# Shaping a helical minibinder against a Uma2 family endonuclease

The binder covers a largely hydrophobic patch of strands on a Uma2 family endonuclease from Eubacteriales, bordered by loops and helical segments that carry several charged side chains. Two helices of the 65-residue minibinder face this surface. All structures and outcomes here are computed predictions, not laboratory measurements.

Target sequence: MDKNNLGELLYAPTDVLLTEKDKPQPDIMFISKERLDIITDNYIKGAPDLVIEILSPSTGKWDRVKKSRLYYKHGVKEYWIVDPDYKVIEVFTPGEKNWNLFQSYDAEVILVSPLLSGLEIQLKDIFK

Starting binder: SSPLSEAELRYIARFLSAMSEAESREDMSPEEREKYLKIYKKIAKFALKYLKELEEEEKEEEKKQ

Co-folded model of the target and the binder:
């Protein structure tokens, strides 16, 4: 993403309407300025460009697999899984048939986003 | 603690409301809930700061033209 492509950051709870039956609520999402028309007053009509999911104790393994595949299928361009217990963030980019792991980050590393050029997050500040 | 914008405060208020409903099921201790809220807030703050800085850089470049 170059410096002239501004977008919108949204955080939960905001429904993302992928189908009439599939309406996940990502914890944090980013939508580029070219696609801001998918933002309505009450929901997001279509896939965000970036989805960030923060795991909770109630998050089941099958729910994570289902959401991951749903986001990939509908064209999300970058997907983060944040694990507060292990203090890790995994960043994924789309592969030919599923997500590719771009990089796994822990407290010793500065996170960068392939989509959001110039973003740097010091994970030690996130997981303190 | 960090100062927060009104948009960040509304985000946190909506997130706390959703977490309150989950906590009533005893799935999460108060310490676990605080940990997850702290992480959401910090990630959102980094991302909002990034977008604000990009917007300011774009305005500076337009003024130089």
């Amino acid at each position: 993403m170059d410096k002239n492509n501004l977008g919108e950051l949204l955080y939960a709870p905001t429904d993302v309407l992928l189908t009439e039956k599939d309406k996940p609520q990502p914890d944090i999402m980013f939508i580029s300025k070219e696609r801001l028309d998918i933002i309505t007053d009450n929901y997001i009509k279509g896939a965000p460009d970036l989805v960030i999911e923060i795991l909770s104790p109630s998050t089941g393994k099958w729910d994570r697999v289902k959401k991951s595949r749903l986001y990939y299928k509908h064209g999300v361009k970058e997907y983060w899984i944040v694990d507060p217990d292990y203090k890790v963030i995994e960043v994924f980019t789309p592969g030919e048939k599923n997500w590719n792991l771009f990089q796994s980050y822990d407290a010793e590393v500065i996170l960068v986003s392939p989509l959001l050029s110039g973003l740097e997050i010091q994970l030690k500040d996130i997981f303190k | 603690s960090s100062p927060l914008s009104e948009a960040e405060l509304r985000y946190i208020a909506r997130f706390l409301s959703a977490m309150s409903e989950a906590e009533s099921r005893e799935d999460m201790s108060p310490e676990e809930r605080e940990k997850y809220l702290k992480i959401y807030k910090k990630i959102a703050k980094f991302a909002l700061k990034y977008l604000k800085e990009l917007e300011e850089e774009e305005k500076e470049e337009e003024k130089k033209q």

Initially, helix 2 supplies most of the contacts, with binder Ile39, Ile43 and Phe46 gathered around target Ile126.

## Step 1: A7F, M28L and A47L

Consider A7F, M28L and A47L. Together they help predicted binding and are carried forward. On helix 2, Leu47 keeps alanine's contact with target Leu9 and also reaches Leu119, plausibly filling hydrophobic space. Binder Phe7 (helix 1) and Leu28 (the connecting loop) only graze the target, while binder Arg14 gains bonds to target Glu8 and the Leu9 backbone. No single mutation can take the credit.

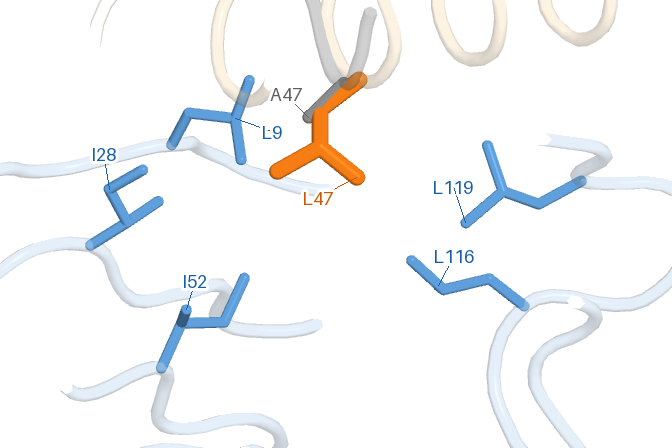
A47L, with the old side chain gray, the new one orange, and target residues including Leu9 and Leu119 blue. In every panel, a dashed line is a polar contact in that particular model; the text counts only contacts that most of the models share.

## Step 2: F46K and E55L

With F46K and E55L, both on helix 2, predicted affinity stays about where it was, and neither is kept. Lys46 trades phenylalanine's packing against target Ile126 for a salt bridge to Asp125, perhaps an even exchange. Leu55 loses only a marginal contact with target Leu6.

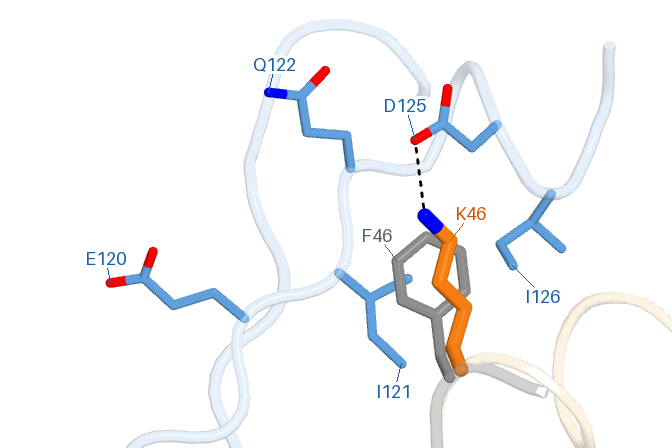
F46K beside target Ile121, Asp125 and Ile126.

## Step 3: L28Q and Y36V

For L28Q and Y36V, the takeaway is that modelled binding deteriorates, so both are dropped. On helix 2, Val36 still meets target Ile54 but lacks the reach and hydroxyl with which tyrosine engages target Asp27. Loop residue Gln28 remains peripheral. The binder also shifts, and its Arg14 loses the bonds gained in step 1.

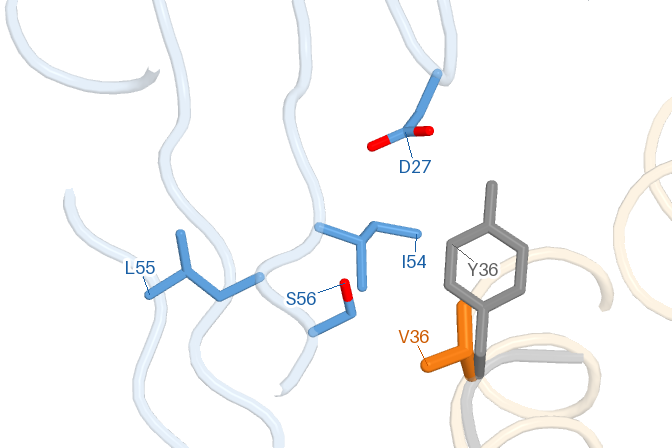
Y36V beside target Asp27 and Ile54.

## Step 4: E21H and K42R

Next come E21H and K42R, which are predicted to help binding and join the best design so far. On helix 1, His21 adds target Ala12 to the existing Pro13 contact. On helix 2, Lys42 bonds to the backbone of target Asp125, whereas Arg42 bonds to those of Ile126 and Lys128. Arginine's multiple hydrogen-bond donors may suit this end of the target chain.

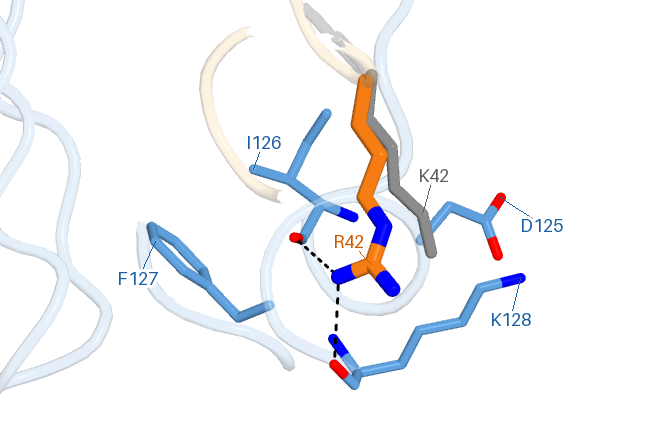
K42R beside target Asp125, Ile126 and Lys128.

## Step 5: F15E and E57D

With F15E and E57D, computed affinity falls, and the pair is discarded. Binder Phe15, on helix 1, rests against target Tyr11, a contact glutamate does not keep. The binder's own Tyr11 also lets go of target Gly7 and Glu8. Position 57 on helix 2 has no lasting contact in either form, making F15E the likelier cause.

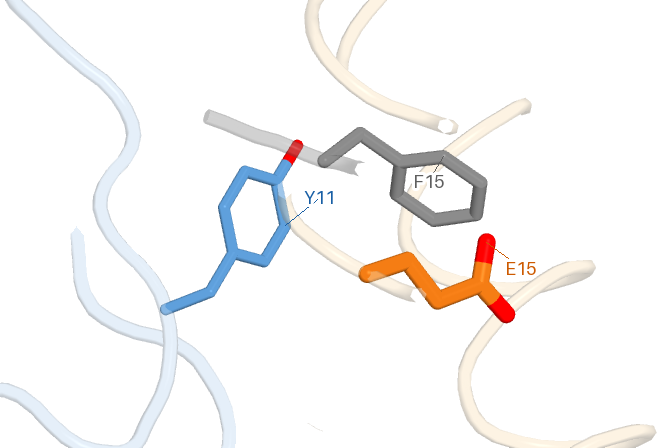
F15E beside target Tyr11.

## Step 6: K35L and E58V

For K35L and E58V on helix 2, predicted binding holds roughly steady, leaving the best design so far unchanged. Leu35 retains target Pro84 but gives up the salt bridge to Asp85. Val58 loses a salt bridge to target Lys33, keeps Lys3 and adds Leu6. New nonpolar contact may offset the lost charge pairs.

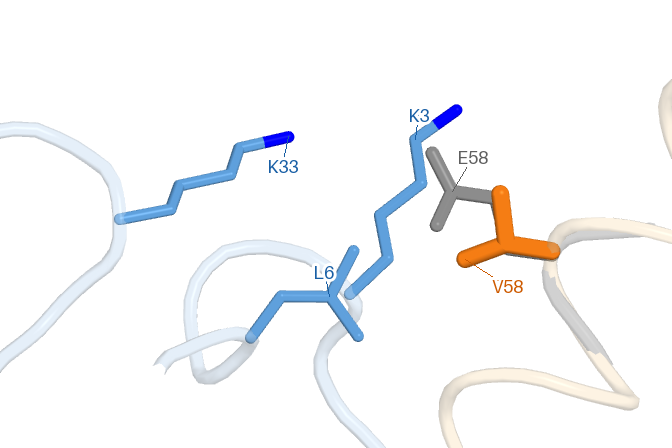
E58V beside target Lys3, Leu6 and Lys33.

## Step 7: Y40L and A44S

Consider Y40L and A44S, midway along helix 2. They help modelled binding and are retained. Leu40 gives up tyrosine's contact with target Asp27 but preserves those with Tyr11, Ile28 and Ile54. Ser44 sits against target Tyr11, as alanine does, and adds a hydrogen bond to it, suggesting room here for a small polar group.

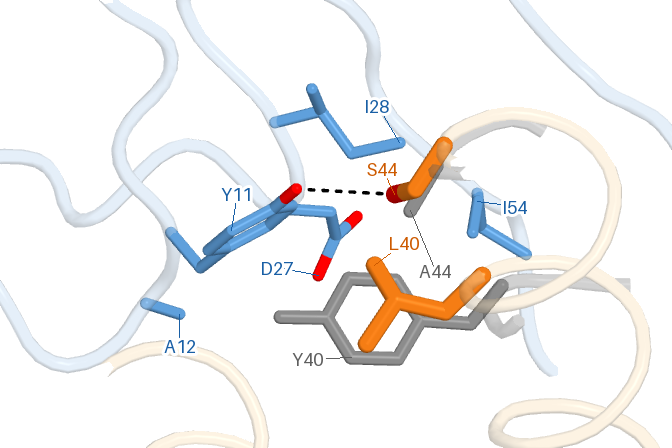
Y40L and A44S beside target Tyr11, Asp27, Ile28 and Ile54.

## Step 8: Y36K and S44Q

With Y36K and S44Q, expected affinity falls, and both are set aside. Lys36 replaces the hydrogen bond to target Asp27 with a salt bridge and still touches Ile54. Gln44 stays against target Tyr11 without serine's hydrogen bond, possibly because its polar group extends too far.

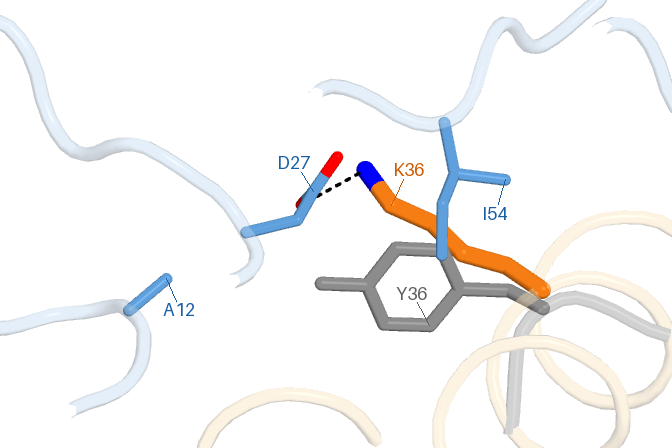
Y36K beside target Ala12, Asp27 and Ile54.

## Step 9: R10Y, R42E and F46R

For R10Y, R42E and F46R, predicted binding deteriorates, and none is kept. On helix 1, Tyr10 exchanges a salt bridge with target Glu8 for a hydrogen bond and packing. Glu42, lacking arginine's donors, loses the bonds to the backbone of target Ile126 and Lys128. Arg46 keeps phenylalanine's isoleucine contacts and pairs with target Asp125, apparently without making up the difference.

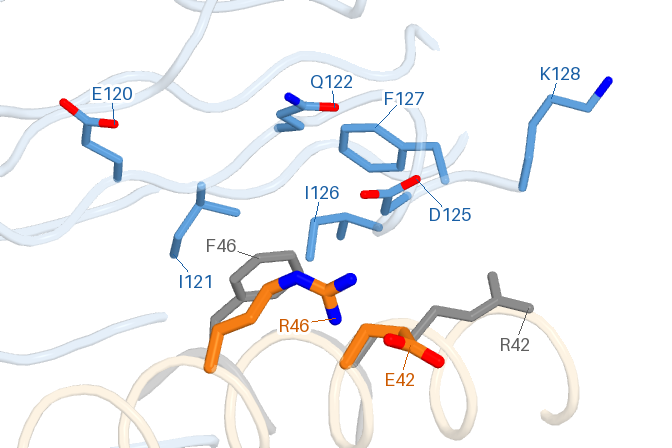
F46R and R42E beside target Ile121, Asp125, Ile126 and Lys128.

## Step 10: F15D and L51Y

Next come F15D and L51Y, which hurt predicted binding severely and are dropped. Asp15 forfeits the contact with target Tyr11, as Glu15 does in step 5. On helix 2, Tyr51 keeps target Phe30 but loses Leu9, perhaps because its ring fits less well than leucine. The binder repositions, and its Arg10 and Tyr11 lose their bonds to target Glu8.

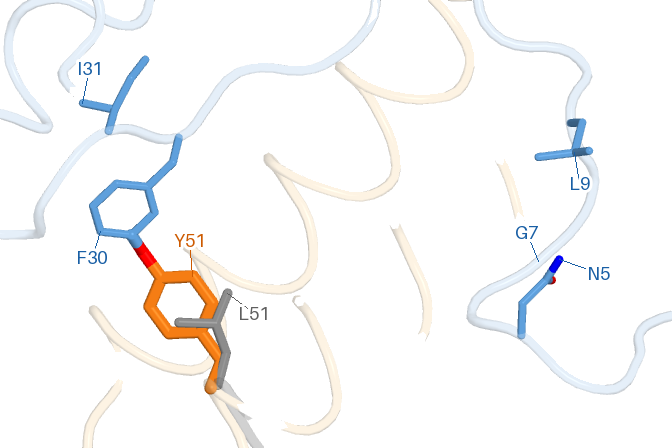
L51Y beside target Leu9 and Phe30.

## Step 11: R25V and E61R

With R25V and E61R, modelled affinity falls sharply, so neither is adopted. In the loop, Val25 loses a faint contact with target Ser56. Near the end of helix 2, Arg61 loses glutamate's packing and salt bridge with target Lys3, which may now repel it. These local changes do not fully explain so large a drop.

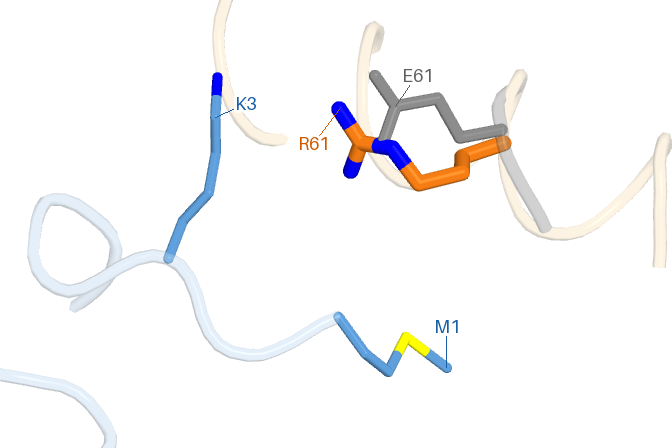
E61R beside target Met1 and Lys3.

## Step 12: S44A and E61R

For S44A and E61R, computed binding deteriorates, and the best design so far stands. Ala44 still touches target Tyr11 but has no hydroxyl to bond with it. Arg61 again disengages from target Lys3, and binder Tyr50 and Leu54 lose target Asn5. Two setbacks implicate the charge reversal, although neither isolates it.

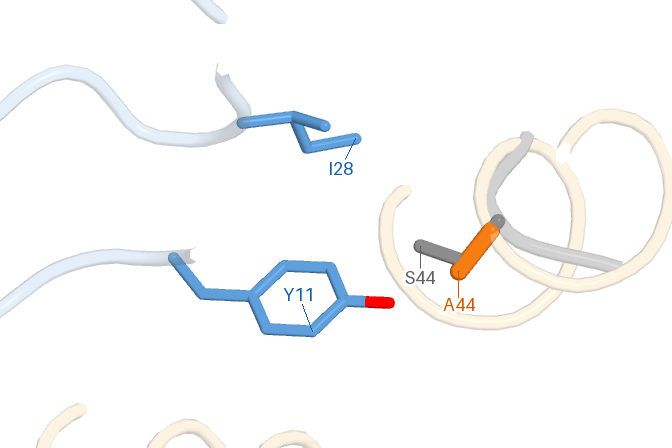
S44A beside target Tyr11 and Ile28.

## Step 13: Y11D and A18S

Consider Y11D and A18S on helix 1. They are predicted to hurt binding and are discarded. Binder Tyr11 lies against target Leu9 and hydrogen-bonds to its backbone and to Glu8. The short, acidic Asp11 does none of this. Ser18 preserves alanine's contact with target Tyr11, so Y11D is the more probable cause.

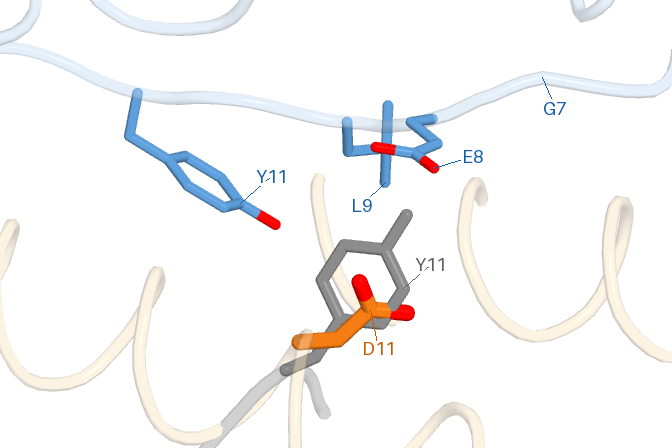
Y11D beside target Gly7, Glu8, Leu9 and Tyr11.

## Step 14: F15L and L48H

With F15L and L48H, predicted affinity rises, and both are carried forward. Unlike the acidic replacements, Leu15 maintains packing against target Tyr11. On helix 2, His48 only brushes target Leu9, against which leucine sits firmly. Binder Ile39 gains target Ile126, while binder Tyr11 loses its hydrogen bonds. The contacts do not clearly explain the improvement.

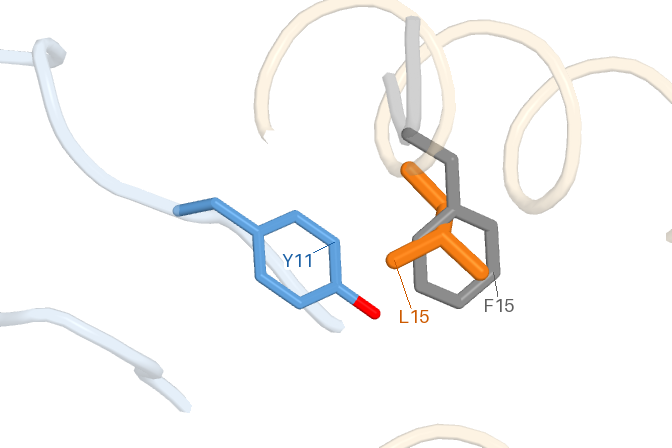
F15L beside target Tyr11.

## Step 15: Y36K, K49N and E58Y

For Y36K, K49N and E58Y on helix 2, modelled binding holds about steady, and none is adopted. Lys36 exchanges tyrosine's packing and hydrogen bond for a salt bridge to target Asp27 and a bond to the Ile54 backbone. Tyr58 settles against target Lys3, which glutamate now only skims, and binder position 49 remains uninvolved. New bonds from binder Glu32 to target Ser58 may help balance packing lost elsewhere.

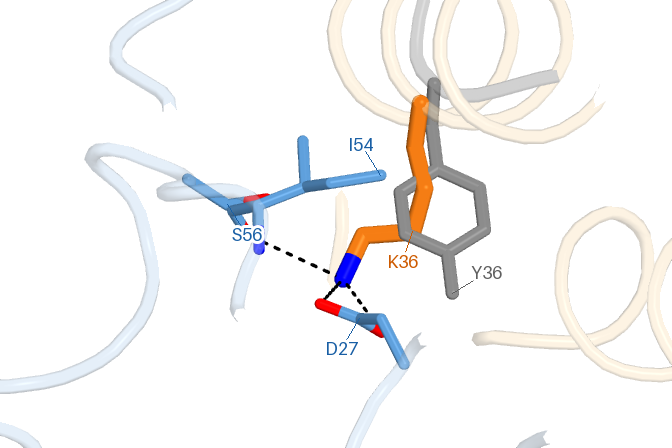
Y36K beside target Asp27, Ile54 and Ser56.

## Step 16: Y11E, R14I and L47I

Next come Y11E, R14I and L47I, which greatly hurt predicted binding and are dropped. Glu11 loses contact with target Leu9. Ile14 keeps target Tyr11 but cannot reproduce arginine's salt bridge to Glu8 or its bond to the Leu9 backbone. Ile47, branched closer to its backbone than leucine, touches target Leu9 but misses Leu119. Any of these losses may contribute.

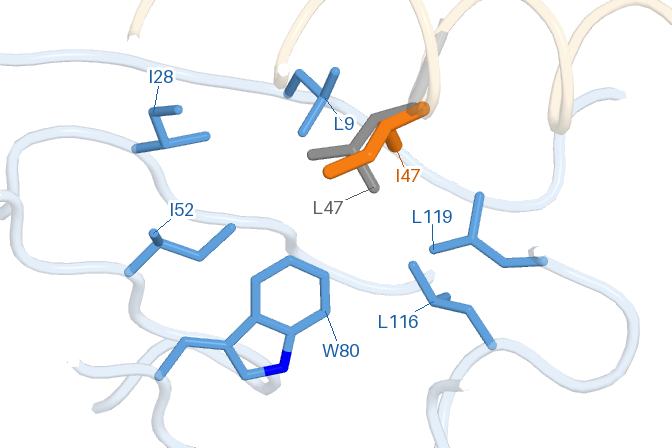
L47I beside target Leu9, Ile28 and Leu119.

## What the target wants from a binder

The best design overall comes from step 14 and is predicted to bind far better than the start. It carries A7F, F15L, E21H, M28L, Y40L, K42R, A44S, A47L and L48H.

Final binder: SSPLSEFELRYIARLLSAMSHAESREDLSPEEREKYLKILKRISKFLHKYLKELEEEEKEEEKKQ

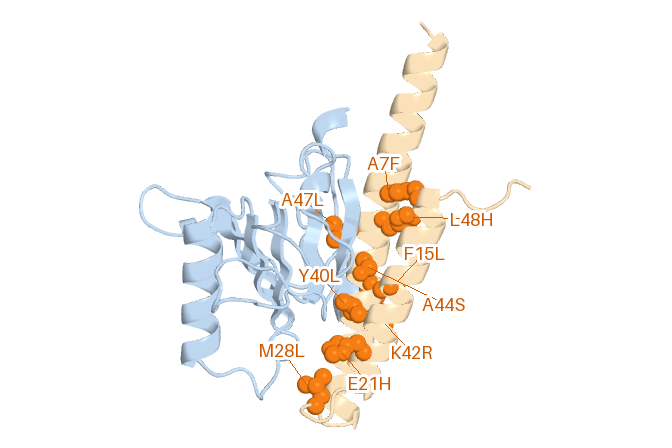
The final complex, with the target pale blue, the binder pale orange, and side chains that differ from the start as orange spheres.

Because mutations arrive in groups, preferences at single positions are inferences. The predictions favor a hydrophobic face on binder helix 2, formed by Ile39, Leu40, Ile43, Leu47, Tyr50 and Leu51, over target Leu9, Ile28, Phe30, Ile54, Leu119 and Ile126. Around target Tyr11, they favor a nonpolar residue at binder position 15 and a small hydroxyl-bearing one at 44.

At the rim, they favor binder Arg10 and Arg14 near target Glu8, binder Tyr11 against target Leu9, binder Arg42 donating hydrogen bonds to the target's C-terminal backbone, and binder Glu61 opposite target Lys3. Binder position 36 appears to need a side chain that can bond to target Asp27, while positions 35, 46 and 58 tolerate some change. The predictions argue against acidic residues at binder positions 11, 15 and 42, arginine at 61 and, more tentatively, isoleucine at 14 or 47 and tyrosine at 51.